An arginine, with its long hydrocarbon stem and charged tip, sits on a helix of the target, a globin domain-containing protein from Trichuris (the sequence may be one domain of it). All structures and binding effects described here were predicted by computation, and none was measured.

Target: MLNKAIVILLTLGFAAVGTYASSASIIKEQISKIEVNEENGGKLYEVFFTVKPEFHKFFDLKHAPEGKDVAHNQRFKTLGKLFLEKLKRIVMACEDEHQLKEEIKGLKMDHDPRHVGLTELKGAKPILMKFIEQQVGMTEEQKHAWTEMFKKFEKEYSELH

Starting minibinder: MSENYKNLSLEERLKRADKLNKKALKMDKKYVMGEMNRELKRRAESGESSEESDKEIRKEKYKEFRKIQKQGEKEHKEYKKEIREKYKKKQ

Co-folded model of the target and the binder:
Amino acid sequence: MLNKAIVILLTLGFAAVGTYASSASIIKEQISKIEVNEENGGKLYEVFFTVKPEFHKFFDLKHAPEGKDVAHNQRFKTLGKLFLEKLKRIVMACEDEHQLKEEIKGLKMDHDPRHVGLTELKGAKPILMKFIEQQVGMTEEQKHAWTEMFKKFEKEYSELH
Amino acid sequence: MSENYKNLSLEERLKRADKLNKKALKMDKKYVMGEMNRELKRRAESGESSEESDKEIRKEKYKEFRKIQKQGEKEHKEYKKEIREKYKKKQ
Repeated sequence: MLNKAIVILLTLGFAAVGTYASSASIIKEQISKIEVNEENGGKLYEVFFTVKPEFHKFFDLKHAPEGKDVAHNQRFKTLGKLFLEKLKRIVMACEDEHQLKEEIKGLKMDHDPRHVGLTELKGAKPILMKFIEQQVGMTEEQKHAWTEMFKKFEKEYSELH
Repeated sequence: MSENYKNLSLEERLKRADKLNKKALKMDKKYVMGEMNRELKRRAESGESSEESDKEIRKEKYKEFRKIQKQGEKEHKEYKKEIREKYKKKQ
């Protein structure tokens, strides 16, 4: 009887905390479960070219790389690791407006010369959502939290000229 | 686009491939070095930087770029081999 009441109390307390948890706290927790390394970088780009094969042109490739060859390609393993490093910095900075703006300025500087604008960066959302779901799973609450972060990112990106 | 490519000599096809490879490598280098510089700036602003830690960050980022460059050069050689083989078959 006492153990049952303790379990119920802890369950209610945990649910209340989960209800008030910010989207930032949720995505920071989830991103921490994904190791930033070349193996996961390669897996990210495998998802990338599966979801958006037409984006091969931004890497000056004649056609999209196929399947597992992407995941083992040293170029995409290294670029994917760097992408995950950047994603983690953006997530960790999502509550610091100055730092978030600095990270977004860097993205614009890196992508504007490639003619990659906001429309193409919005294409990154389905890639990242699929990758995160594959790596660590995703509940509806977690999907919502990532969606809120993408909305904030897109707003900040569009406000930088 | 594809029709313009079909009318090019072998030499011009190879020159186009070389230009694309140089552009791709230049953009990859800008990305890696840009990320390096932003990390160094972030660490300086937060009081985490030191001469030793900055040196290690630069070393790691140059190493990462060299991995990209090496793979890109390998792929570029294979791409040009494909261009020569396809051109020969169409002659």

The 91-residue starting design had no reliable predicted placement on the target. Each round was compared with the template, the best design up to that point.

## Round 1: Arg38Ile and Glu75His

These substitutions replaced charged residues on the binder's first and second helices, respectively, where no contacts could yet be assigned. The pair ranked worse and was dropped. The binder still had no dependable placement, so contacts offered no explanation.

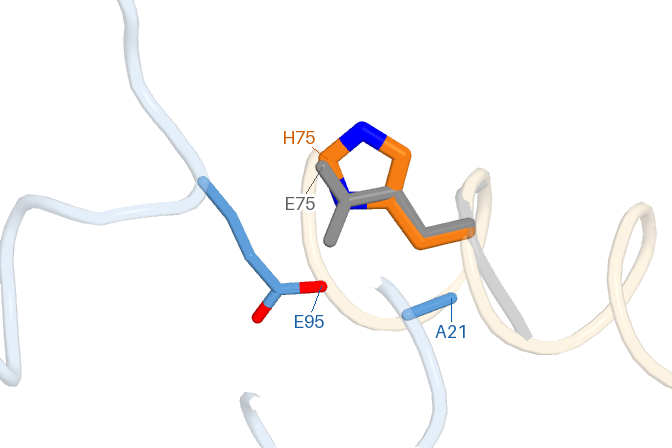
Glu75His near target Ala21 and Glu95, with the old binder laid onto the new pose, the old side chain gray, the new one orange and target residues blue. These views use one predicted model apiece and draw its polar contacts as dashes; the text counts only contacts that most of the models share.

## Round 2: Asp28Tyr and Lys67Ile

Binder Asp28 (first helix) and Lys67 (second helix), neither with known partners, gave way to larger or greasier uncharged residues. This was predicted to be harmful and was not kept. The binding mode remained uncertain, and neither substitution could be singled out.

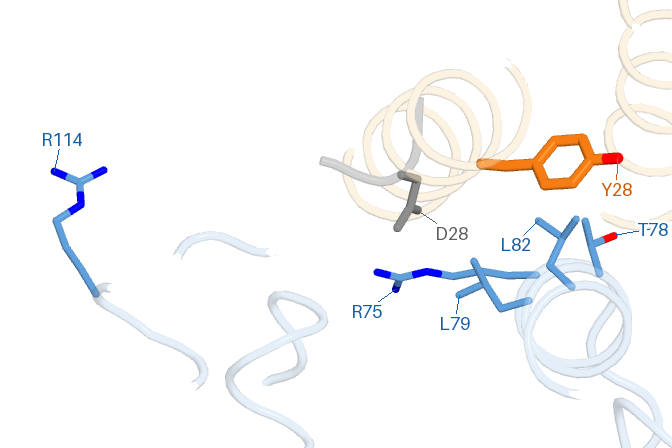
Asp28Tyr with target Arg75, Thr78, Leu79, Leu82 and Arg114.

## Round 3: Lys67Glu and Glu75Lys

Two charges were reversed on the second helix of the still unplaced binder. The result ranked worse, leaving the template unchanged. Again no trustworthy complex emerged to suggest why.

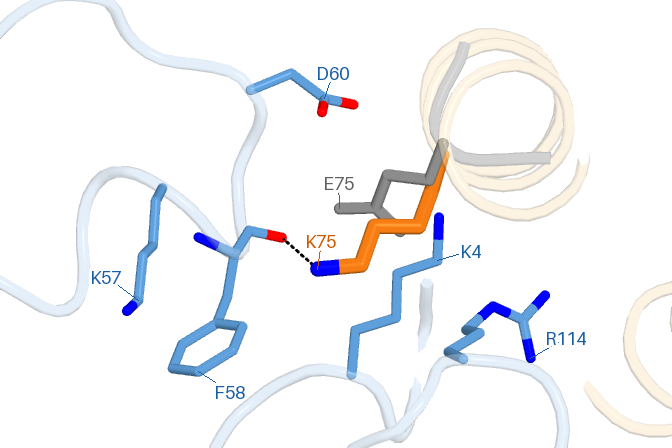
Glu75Lys, with the old binder laid onto the new pose, among target Lys4, Lys57, Phe58, Asp60 and Arg114.

## Round 4: Glu64Asp

Binder Glu64, on the second helix and without assignable contacts, was shortened by one methylene. The design ranked better and became the template. It now had a credible placement, with Asp64 resting against target Thr78 and forming a salt bridge to target Lys81, though close to the like-charged target Glu38. The shorter acid may have suited the spacing of these neighbors.

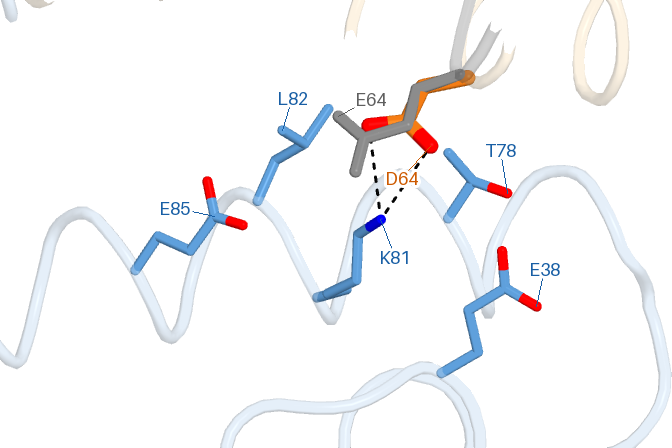
Glu64Asp with target Glu38, Thr78, Lys81, Leu82 and Glu85.

## Round 5: Glu60Lys and Gln71Asp

Both substitutions fell on the second helix. Binder Glu60 had paired with target Lys81 while lying near target Glu85, and binder Gln71 had leaned on target Gln74 and Arg75. The pair ranked far worse and was discarded. The binder lost its defined placement. A lysine facing Lys81 could have been repelled, and aspartate may have been too short to replace glutamine, but the effects were not separated.

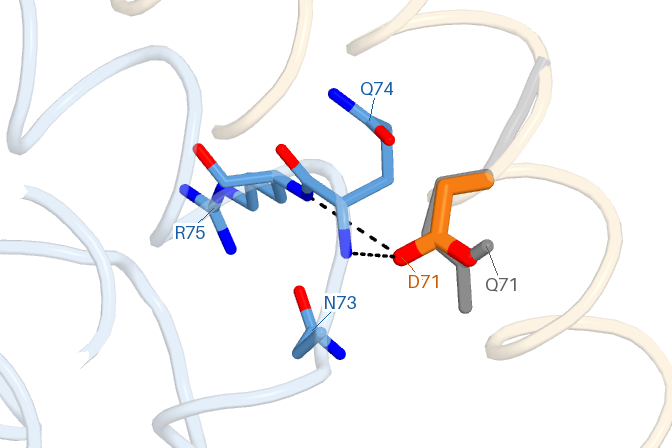
Gln71Asp with target Asn73, Gln74 and Arg75.

## Round 6: Lys23Arg and Lys30Met

On the first helix, binder Lys23 had lain against target Asp60 in a salt bridge, while binder Lys30 had no lasting partner. Together the substitutions were predicted to be helpful, and both were carried forward. Arg23 kept the bridge, and Met30 grazed target Asp110 and Pro113. A nonpolar side chain plausibly suited the proline, although this round alone could not divide the credit.

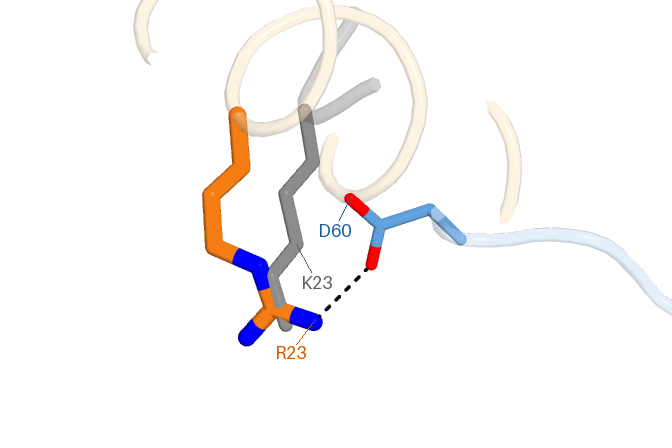
Lys23Arg with target Asp60.

## Round 7: Tyr79Asp

Binder Tyr79, on the second helix, had rested on Lys62 in a target loop. With aspartate there, the design ranked better and took over as the template. Asp79 made no persistent target contact, so the gain may have come from removing an awkward ring, or from a loose attraction to the lysine.

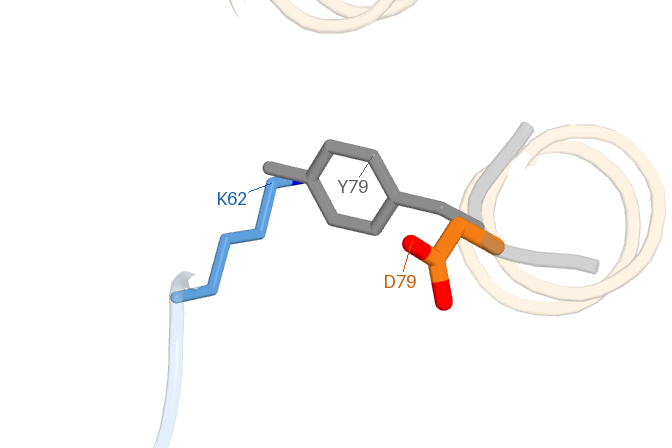
Tyr79Asp with target Lys62.

## Round 8: Asp79Phe

Binder Asp79, which had no regular partner, was exchanged for an aromatic residue. The substitution was predicted to be harmful, and aspartate stayed. Phe79 lay against target Lys62, as tyrosine had. Both rings ranked below aspartate despite making that contact, suggesting that aromatic bulk fitted poorly beside this loop.

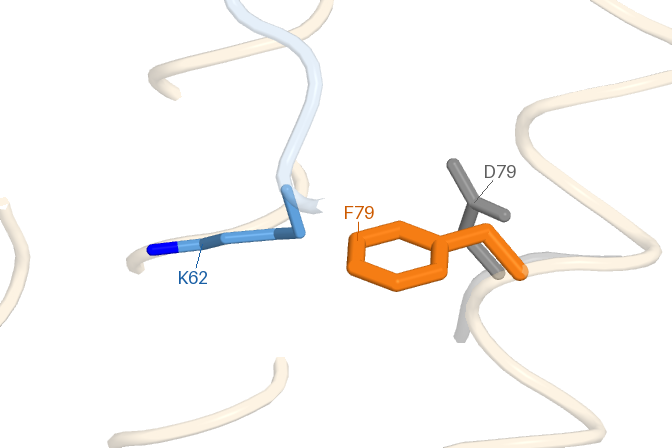
Asp79Phe with target Lys62.

## Round 9: Leu20Met and Gly72Leu

Binder Leu20, on the first helix, had touched target Asp60, and binder Gly72, on the second, had no stable contact. This combination ranked better and became the template. Met20 extended along target Asp60, Leu61 and Lys62, and Leu72 settled against target Arg75. Binder Asp79 also gained a salt bridge to target Lys62. Either substitution could have helped by burying more surface, and leucine also favors a helix more than glycine does.

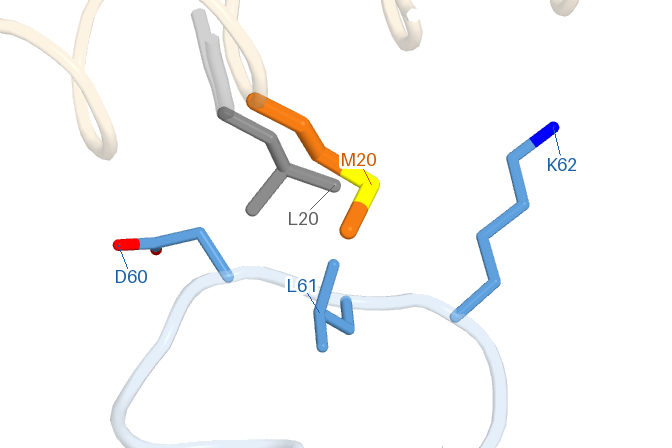
Leu20Met with target Asp60, Leu61 and Lys62.

## Round 10: Asp79Thr

Threonine replaced binder Asp79, by now paired with target Lys62. The change was predicted to be harmless but brought no gain, so it was not adopted. Thr79 had no consistent target contact. The salt bridge thus seemed dispensable, and the advantage over aromatic residues was more likely a matter of small size than of charge.

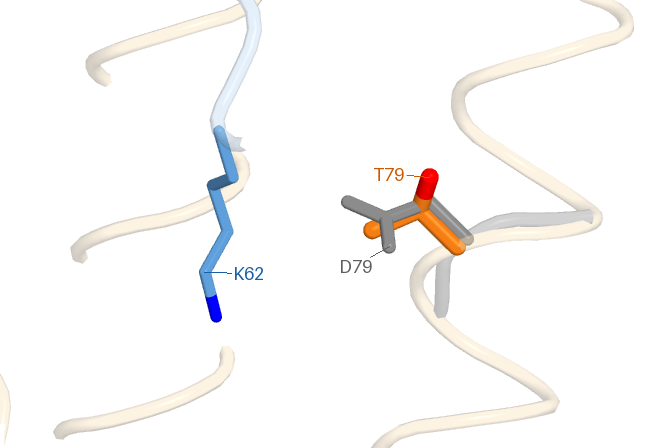
Asp79Thr with target Lys62.

## Round 11: Arg23Lys

Binder Arg23, lying against target Asp60 and salt-bridged to it, reverted to lysine. The ranking hardly moved, and arginine was retained. Lys23 made the same contacts, although binder Asp79 lost its bridge to target Lys62. Either base apparently served, which hinted that Met30 had supplied the gain in round 6.

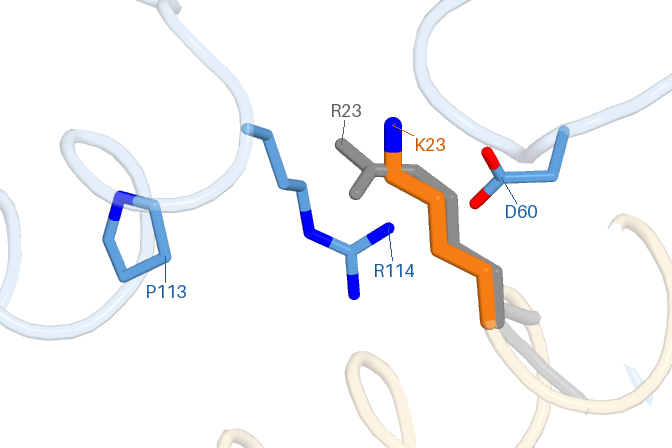
Arg23Lys with target Asp60, Pro113 and Arg114.

## Round 12: Glu60Asp

Binder Glu60, whose only notable neighbor in this template was the like-charged target Glu85, was shortened. The design ranked about level with the template, which stood. Asp60 of the binder had no sustained target contact, so any repulsion it relieved was probably minor.

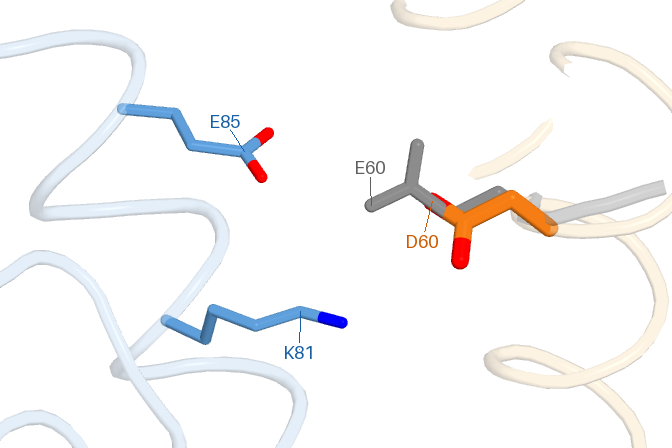
Glu60Asp with target Lys81 and Glu85.

## Round 13: Lys61Arg

Binder Lys61, on the second helix, had lain across target Leu82 and formed a salt bridge with target Glu85. Arginine was predicted to be harmless, without improving on the template, and was not kept. It preserved both interactions but approached the positive target Lys81, while binder Val32 gained contact with Leu82. A long stem with a basic tip appeared sufficient in either form.

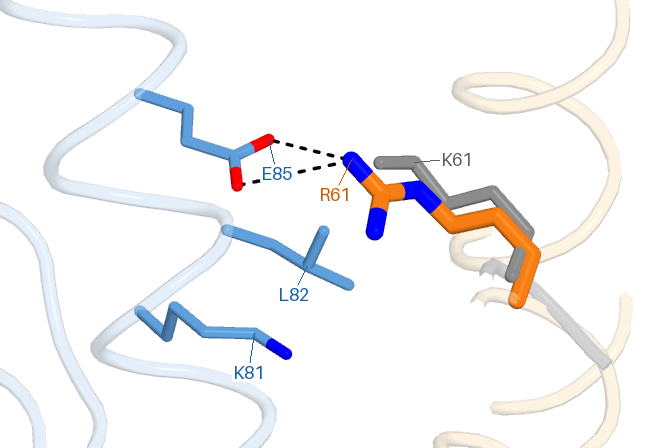
Lys61Arg with target Lys81, Leu82 and Glu85.

## Round 14: Ala24Gly and Asp28Asn

On the first helix, binder Ala24 had touched target Asp60. Binder Asp28 had bridged target Arg75 and Arg114 and sat against target Leu79. The pair was predicted to be very harmful and was rejected.

Gly24 lost its contact, and Asn28 only brushed Leu79 and Arg114. Binder Met20 and Arg23 lost packing on the target loop. Elsewhere, binder Glu35 and Arg42 gained contacts with target Lys86 and Gln99, respectively, and binder Asp64 neared target Glu85. Removing the charge between two arginines was a likely cause, but glycine could also have loosened the helix.

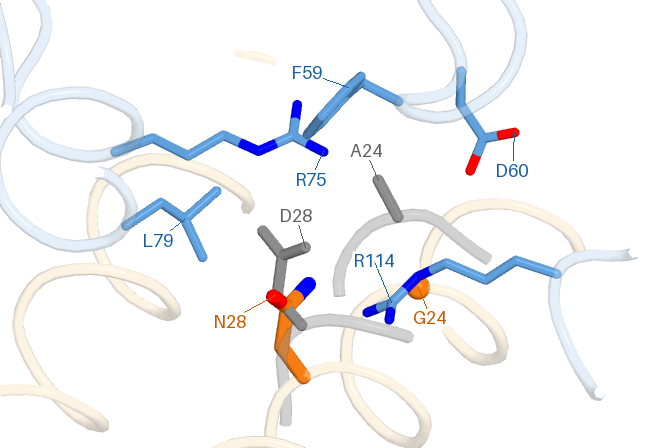
Asp28Asn and Ala24Gly with target Phe59, Asp60, Arg75, Leu79 and Arg114.

## Round 15: Arg23Lys and Leu72Gly

Two binder residues reverted: Arg23, the partner of target Asp60, and Leu72, which had covered target Arg75. The design ranked worse, so both stayed as they were. Lys23 held its contacts, but Gly72 made none that lasted. Binder Arg42 lost its packing on target Arg89, and binder Asp79 its bridge to target Lys62. Since Arg23Lys alone had been harmless, the decline pointed to losing leucine, with its packing and helix support.

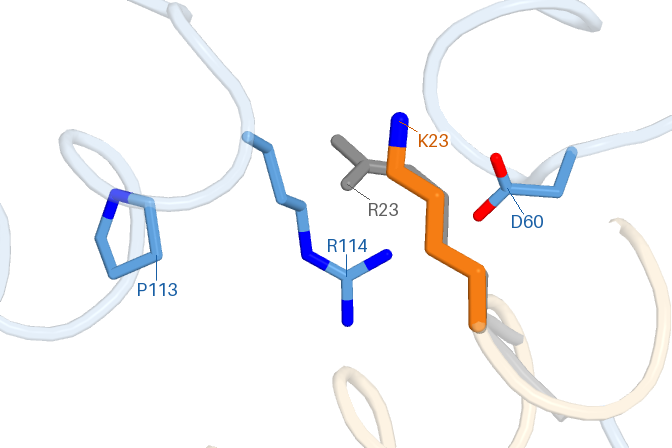
Arg23Lys with target Asp60, Pro113 and Arg114.

## Round 16: Leu72Tyr

Binder Leu72, seated against target Arg75, was enlarged to tyrosine. This ranked far worse, and leucine remained. Tyr72 kept the contact and added a hydrogen bond to Arg75, and binder Glu35 gained packing on target Lys86. However, binder Met20 came away from target Leu61 and Lys62, and binder Arg23 no longer lay against target Asp60. The ring may have been too large, shifting the binder on the site.

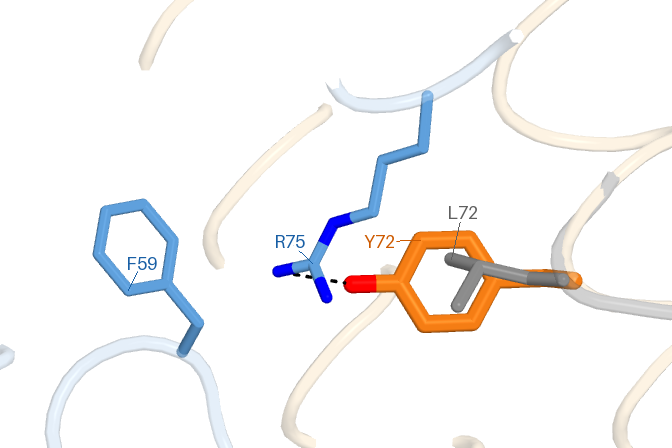
Leu72Tyr with target Phe59 and Arg75.

## Round 17: Met20Tyr

Tyrosine replaced binder Met20, which had spanned target Asp60, Leu61 and Lys62. The substitution was predicted to make little difference and was not taken up. Tyr20 touched only Asp60, as leucine had. The wider reach of methionine therefore seemed unnecessary, consistent with Leu72 having driven the gain in round 9.

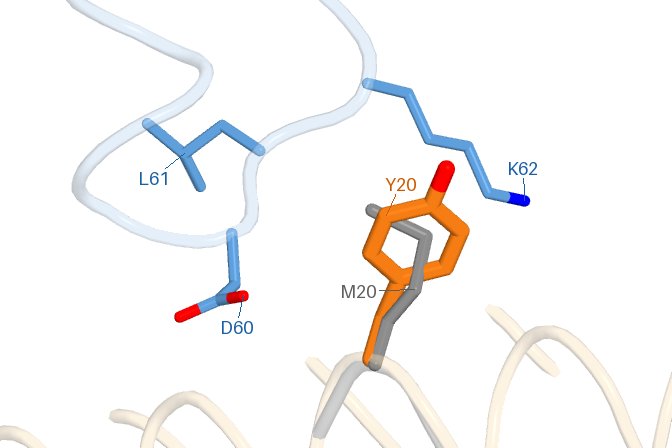
Met20Tyr with target Asp60, Leu61 and Lys62.

## The resulting design

The best design was the template from round 9, carrying Leu20Met, Lys23Arg, Lys30Met, Glu64Asp, Gly72Leu and Tyr79Asp. It ranked far better than the start and had a confidently predicted interface.

Final sequence: MSENYKNLSLEERLKRADKMNKRALKMDKMYVMGEMNRELKRRAESGESSEESDKEIRKEKYKDFRKIQKQLEKEHKEDKKEIREKYKKKQ

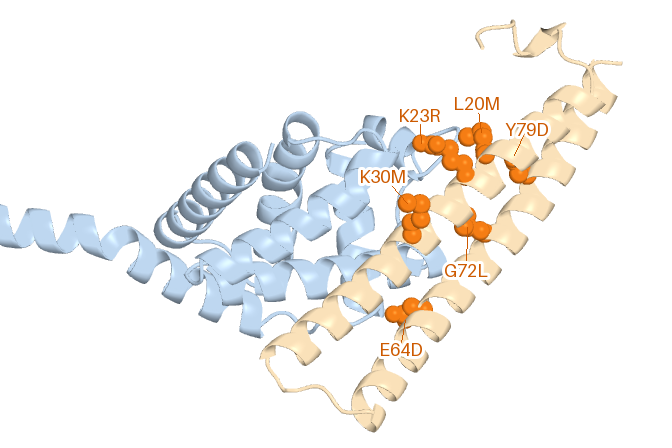
The whole final complex, with the target pale blue, the binder pale orange and side chains that differ from the start as orange spheres.

## What the target wants

The predictions favored two helices that matched the site's charges around a small nonpolar patch. Target Arg75 was best served by a medium aliphatic residue at binder position 72, with binder Asp28 between it and target Arg114, although that aspartate was never changed alone. A short acid was preferred at binder position 64, beside target Thr78 and Lys81. Lysine or arginine worked at binder position 23, facing target Asp60, and at position 61, facing target Leu82 and Glu85. Methionine at binder position 30 probably suited target Pro113.

In the model, binder Tyr31 and Ile68 covered target Leu79, and binder Met27 lay on target Pro113 and Arg114. Binder Glu35 paired with target Lys86 and Arg89, while binder Arg38, Arg42 and Lys67 paired with target Asp110, Glu103 and Glu38, respectively. None of these was tested alone.

Binder position 20 tolerated methionine or tyrosine, position 60 either acid, and position 79 a small polar residue. The predictions disfavored aromatic rings at binder positions 72 and 79, glycine at 72, and most strongly, along with Leu72Tyr, the pairs Ala24Gly with Asp28Asn and Glu60Lys with Gln71Asp.